Engineer: The target is an RNA polymerase sigma-70 region 2 domain-containing protein from a Clostridiaceae bacterium: MNDYERELIKSARNGNVAAYEELIKPHQSRIYSFMFSKCGNEFEASQLTQEVFVKVFESLVSKRVSSSLICYIYRCANEISQQTGCISKEKVLIANM

The starting minibinder is: QEMSEETKKKYKKFEDAYTELLKNGKKEEMEELAKDFVKKNGIAGTFYMTMIKIKVKYFLKKQ

Where do they meet?

Analyst: Mainly the binder's third helix lies across the target's helices, covering nonpolar V17, Y20, V54 and F57 and polar Q28, S46 and Q50. Every structure and binding effect here is computed, not measured. Each mutant is compared with the incumbent, the best design so far.

Engineer: Binder M49 rests against target Q50. Tell me plainly whether M49N helps or harms binding.

Analyst: It harms predicted binding badly. Asparagine hardly reaches Q50, and binder T46 loses target T49. The shorter, polar side chain probably cannot replace methionine's packing.

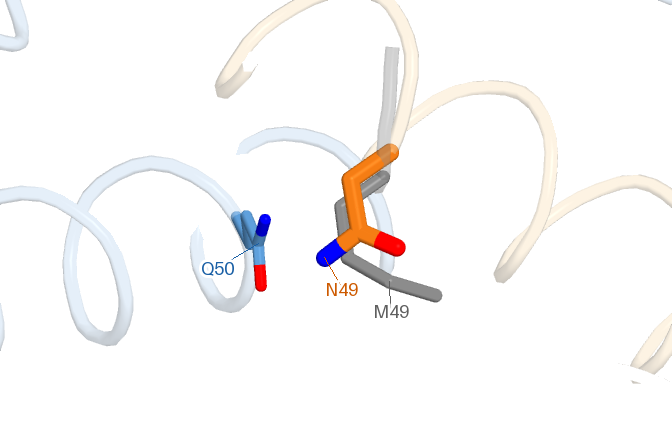
M49N beside target Q50, with the old side chain gray, the new one orange and target residues blue. Only one of the repeated predictions is pictured each time, with dashes for its possible hydrogen bonds; the description keeps to bonds found in a majority of the models.

Engineer: Binder K53 hydrogen-bonds to target Q50. Should K53M be avoided?

Analyst: Yes, predicted binding drops. Methionine lies against target Q50 and V54 but cannot donate that hydrogen bond, which likely matters more than the added packing.

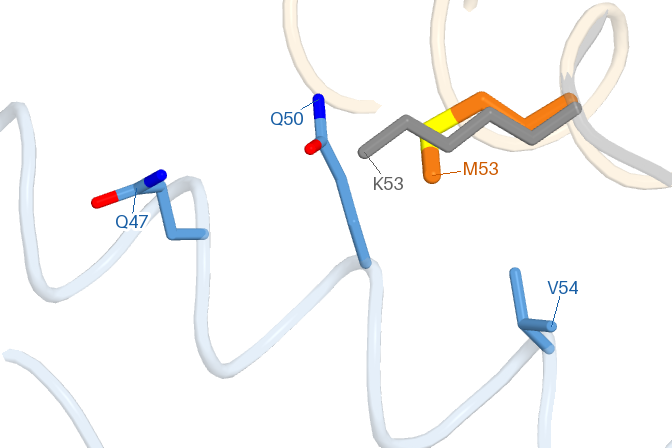
K53M with target Q47, Q50 and V54.

Engineer: Binder F47 leans on target Q28. Does the F47Q mutant lose affinity?

Analyst: No, predicted affinity is preserved, though the incumbent stays. Glutamine still meets Q28, so a ring seems optional. Binder K57 loses target V54, and binder Y58 loses target G15, at no evident cost.

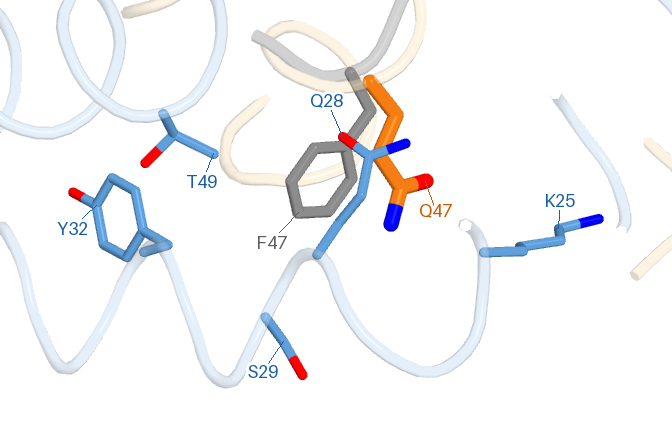
F47Q with target Q28, S29 and Y32.

Engineer: Binder K35 touches target F43, and binder Y58 covers target G15 and F57. Do K35L and Y58D together help or harm?

Analyst: Neither, really, in the prediction. Leucine keeps the F43 contact, while aspartate only grazes G15. The tyrosine may be dispensable, although the two mutations could offset each other.

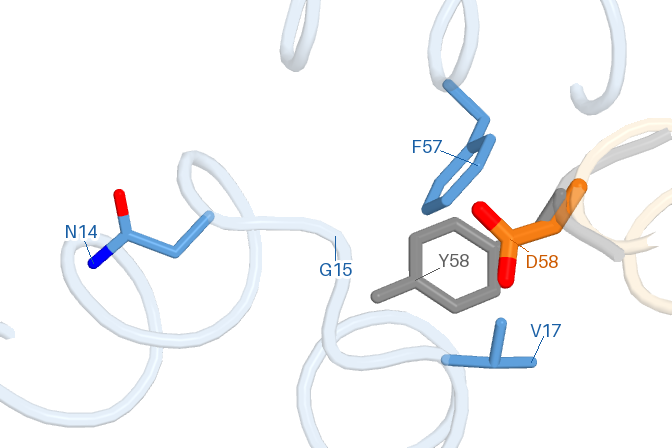
Y58D with target G15, V17 and F57.

Engineer: Binder K57 lies against target V54 and forms a salt bridge with target E58. Should K57Q be avoided?

Analyst: Not necessarily; it's predicted to be neutral. Glutamine only brushes both residues, while binder F47 picks up target S29. The salt bridge may be worth little, as is common where water competes.

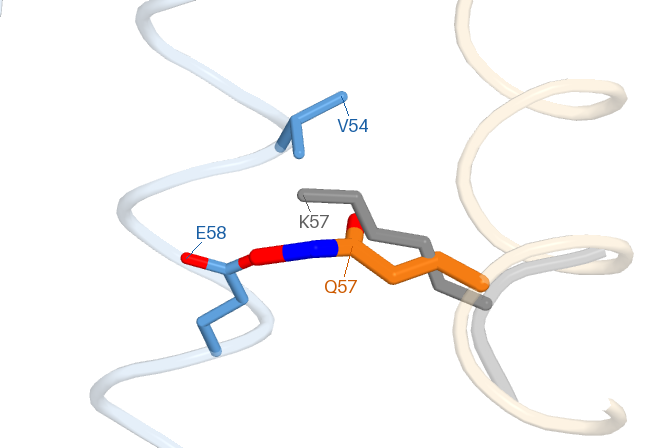
K57Q with target V54 and E58.

Engineer: Binder I43 sits against target Y32. Does I43T cost affinity?

Analyst: No, modelled affinity holds. Threonine, also branched near the backbone, still meets Y32, which apparently accepts a smaller, more polar partner.

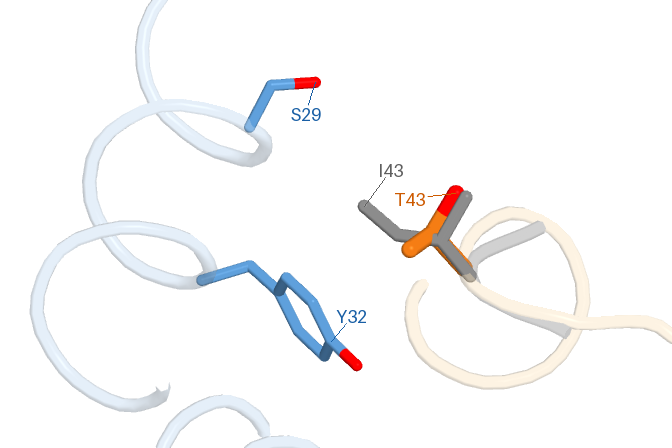
I43T with target S29 and Y32.

Engineer: Take F47S with M49Q, at the binder's contacts with target Q28 and Q50. Does the pair help or harm?

Analyst: It harms predicted binding. Serine hydrogen-bonds to target Q28, and glutamine to target Q47 and Q50. Other contacts rearrange, with binder T50 moving from target Q50 to F53. The new bonds may not repay the lost nonpolar bulk, but neither mutation can be singled out.

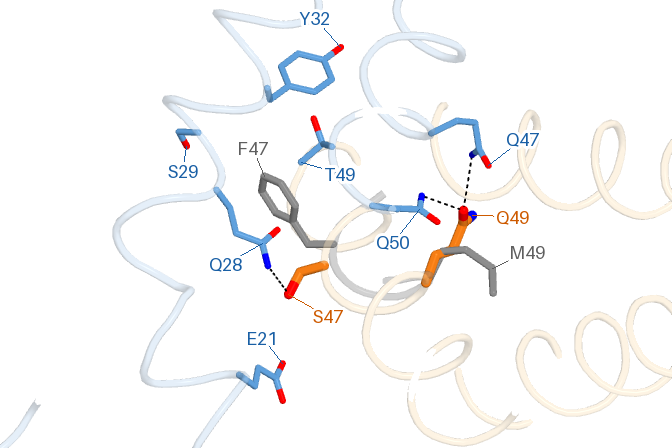
F47S and M49Q with target Q28, Q47 and Q50.

Engineer: Binder E32, on the second helix, has no lasting target contact. Should E32K be avoided?

Analyst: Not necessarily; computed binding is about the same. Lysine finds no partner either, which probably explains why reversing the charge matters so little.

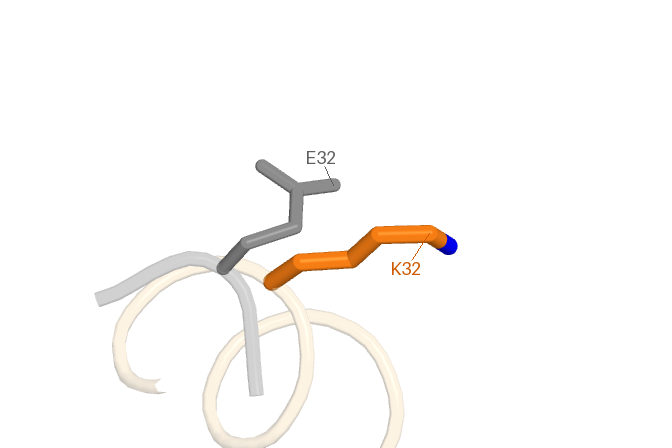
E32K, with no target residue near enough to draw.

Engineer: Binder I54 nestles among target V17, Y20, V54 and F57. Does I54V lose affinity?

Analyst: No, it gains predicted affinity and becomes the incumbent. Valine keeps all four contacts, while binder F47 gains target S29 and binder K61 gains target V61. One carbon fewer may let the helix settle better into this nonpolar patch.

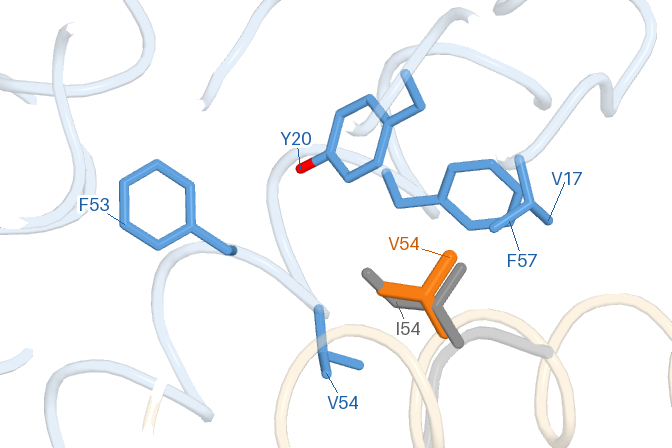
I54V with target V17, Y20, V54 and F57.

Engineer: Binder M51 touches target E21, and binder K61 meets target V61 and hydrogen-bonds to S62. Tell me plainly whether M51E with K61R helps or harms.

Analyst: It harms, by the prediction. Glutamate puts a negative charge beside E21, and arginine keeps V61 without the S62 bond. Repulsion is a plausible cause, though this pair cannot prove it.

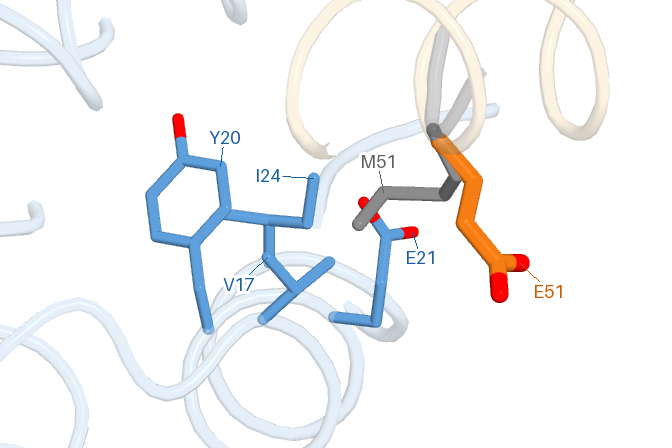
M51E with target Y20, E21 and I24.

Engineer: Binder M49 and K53 both engage target Q50, by packing and hydrogen bonding respectively. Should M49Q with K53L be avoided?

Analyst: Yes, predicted binding drops sharply. The roles swap: glutamine makes the hydrogen bond and leucine packs. Binder T46 loses target T49, and binder K61 loses target V61, despite new contacts elsewhere. Q50 seems to need each kind of partner in its original place.

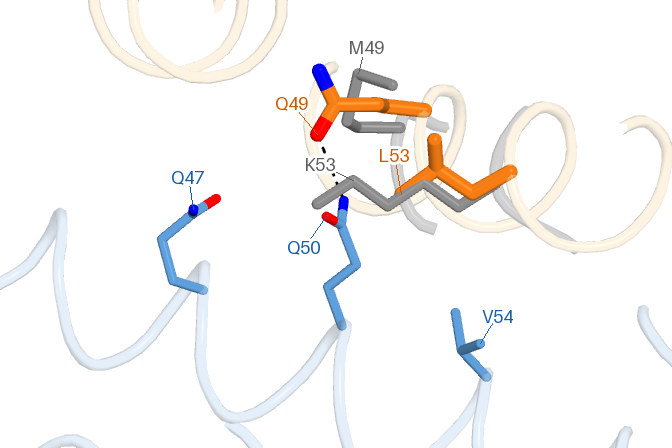
M49Q and K53L with target Q47, Q50 and V54.

Engineer: Binder F47 now spans target Q28 and S29. Does F47W lose affinity?

Analyst: Yes, affinity is predicted to fall. Tryptophan keeps Q28 but loses S29. Since glutamine is tolerated without S29, awkward bulk is the likelier explanation.

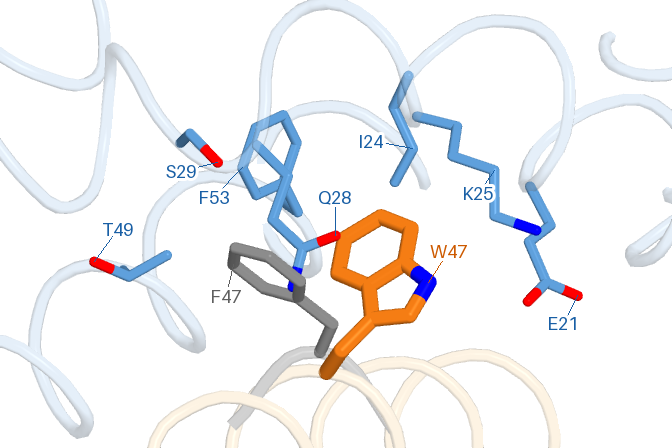
F47W with target I24, Q28 and S29.

Engineer: Binder V56 has no stable target contact, and binder Y58 covers target G15 and F57. Do V56I and Y58A together help or harm?

Analyst: They help predicted binding, and both join I54V in the incumbent. Isoleucine stays off the target, alanine keeps F57, and binder K57 now reaches F57 too. Alanine favors helices and may make room, but isoleucine could contribute within the binder, so the credit belongs to the pair.

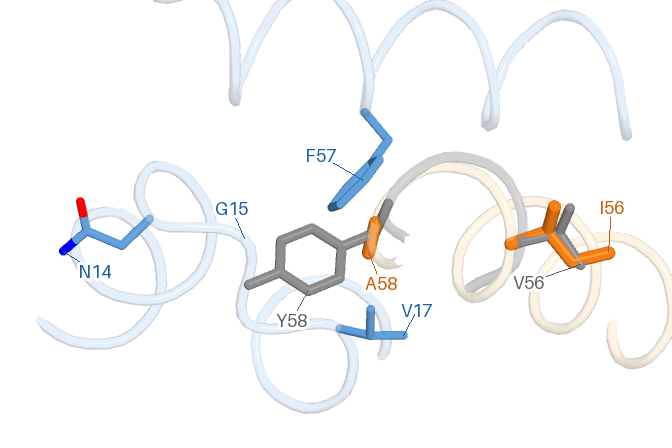
Y58A and V56I with target G15, V17 and F57.

Engineer: Binder M3 lies in a loop, off the interface. Should M3L be avoided?

Analyst: Not necessarily; it's neutral in the prediction. Leucine likewise makes no lasting contact with the target.

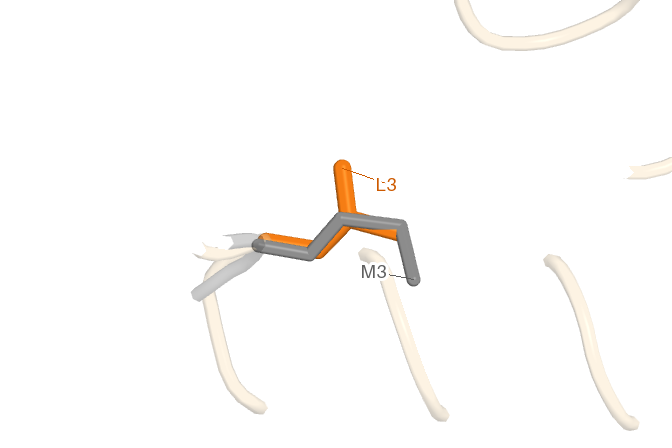
M3L, with no target residue within drawing range.

Engineer: Binder F47 meets target Q28 and S29, and binder M51 meets target E21. Does F47A with M51I lose affinity?

Analyst: Yes, much of the predicted affinity is lost. The binder shifts, putting alanine on target Y20 and E21, and isoleucine on target G15, V17 and F57. Binder I43 leaves target Y32, and binder T46 loses its bond to target S46. The original side chains may help hold the helix in register.

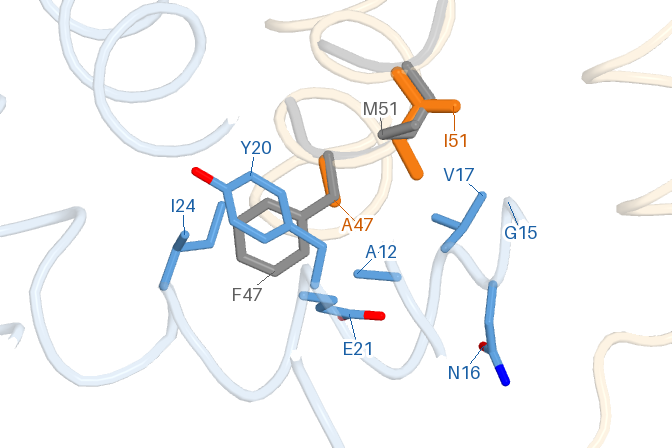
F47A and M51I with target V17, Y20 and E21, the old binder laid onto the new pose.

Engineer: Binder V54 sits among target V17, Y20, V54 and F57. Does V54L help or harm?

Analyst: It harms modelled binding severely. Leucine touches the same four, but binder F47, K53 and K57 lose target S29, V54 and F57 respectively. Leucine branches farther out than valine or isoleucine and probably props the helix away.

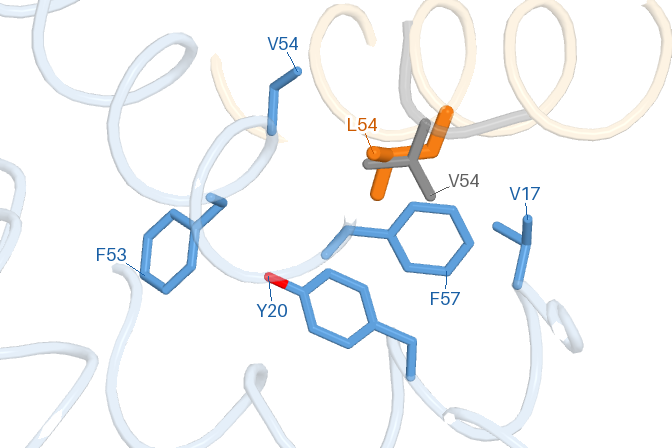
V54L with target V17, Y20, V54 and F57.

Engineer: Binder K61 rests on target V61. Should K61R by itself be avoided?

Analyst: Not necessarily; predicted binding hardly moves, even though arginine keeps V61 and hydrogen-bonds to target S62. That points to M51E as the liability in the earlier pair, although the incumbent has since changed.

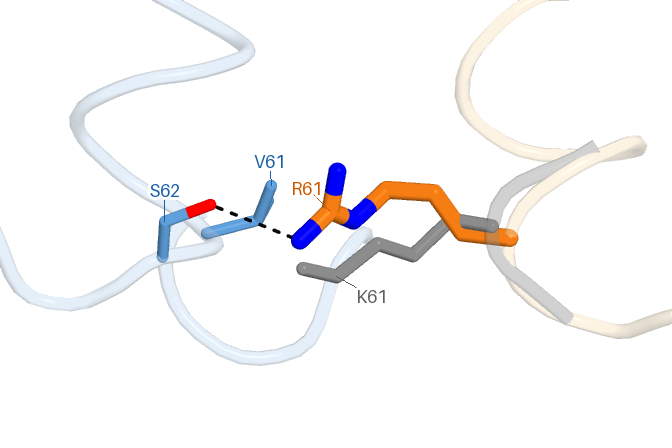
K61R with target V61 and S62.

Engineer: Now combine M3L, away from the target, with F47A, at the contact with target Q28 and S29. Is affinity lost?

Analyst: Yes, the predicted loss is large. The binder adopts a different pose, with alanine again on target Y20 and E21. M3L alone is neutral, so F47A is the likely cause: a methyl group seems too small to hold this position.

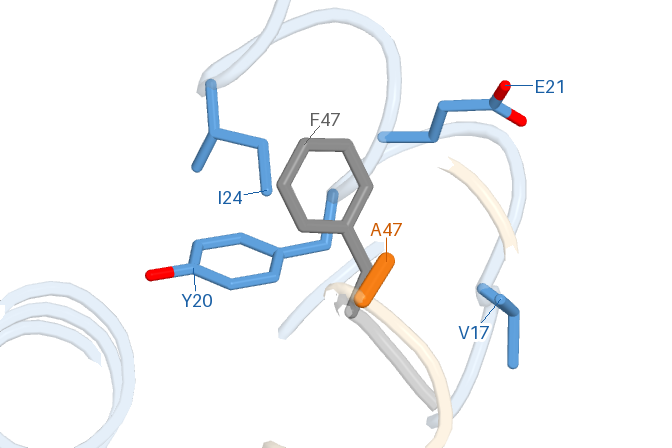
F47A with target Y20, E21 and I24, the old binder overlaid on the new pose.

Engineer: Tell me plainly whether K61N, at the binder's contact with target V61, helps or harms.

Analyst: Neither, really, as computed. Asparagine only skims V61, suggesting that this contact near the helix end adds little.

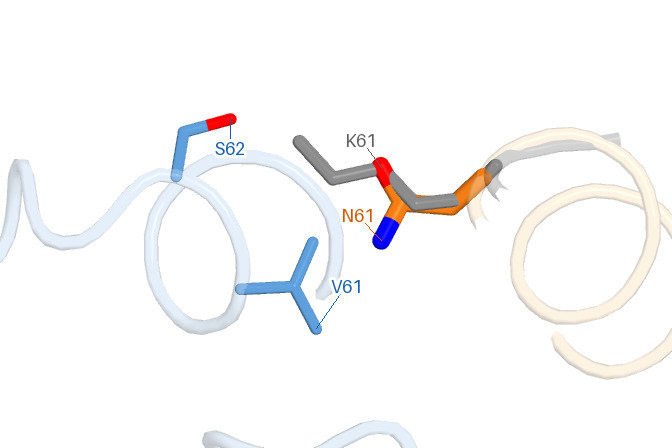
K61N with target V61 and S62.

Engineer: Which design comes out best?

Analyst: The one carrying I54V, V56I and Y58A, with a confidently modelled interface and far better predicted binding than the start: QEMSEETKKKYKKFEDAYTELLKNGKKEEMEELAKDFVKKNGIAGTFYMTMIKVKIKAFLKKQ

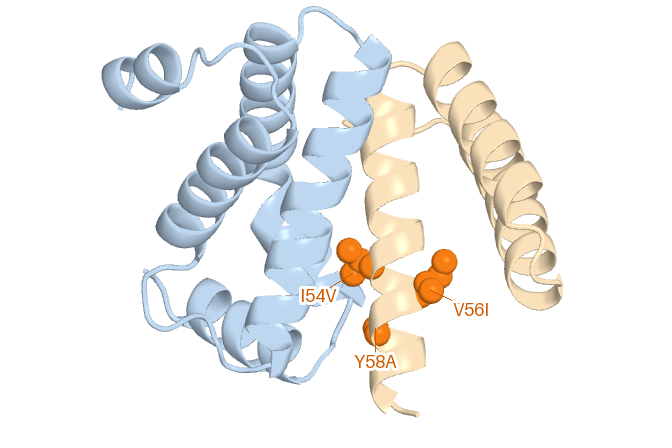
The final complex, with the target pale blue, the binder pale orange and the changed side chains as orange spheres.

Engineer: So what does this target want from a binder?

Analyst: The predictions favor a closely seated helix. Binder position 54 does best with valine against target V17, Y20, V54 and F57; isoleucine is poorer and leucine much poorer. Around target Q50, they favor methionine packing from binder 49 and a lysine hydrogen bond from binder 53. Binder 47 needs a medium-to-large side chain against target Q28, phenylalanine or glutamine, avoiding alanine and tryptophan. Alanine at binder 58 is favored together with isoleucine at 56.

Keep methionine at binder 51, and probably avoid negative charge beside target E21. Binder positions 43, 57 and 61 tolerate the substitutions tried. Overall, fit appears to count for more than extra bulk or extra hydrogen bonds.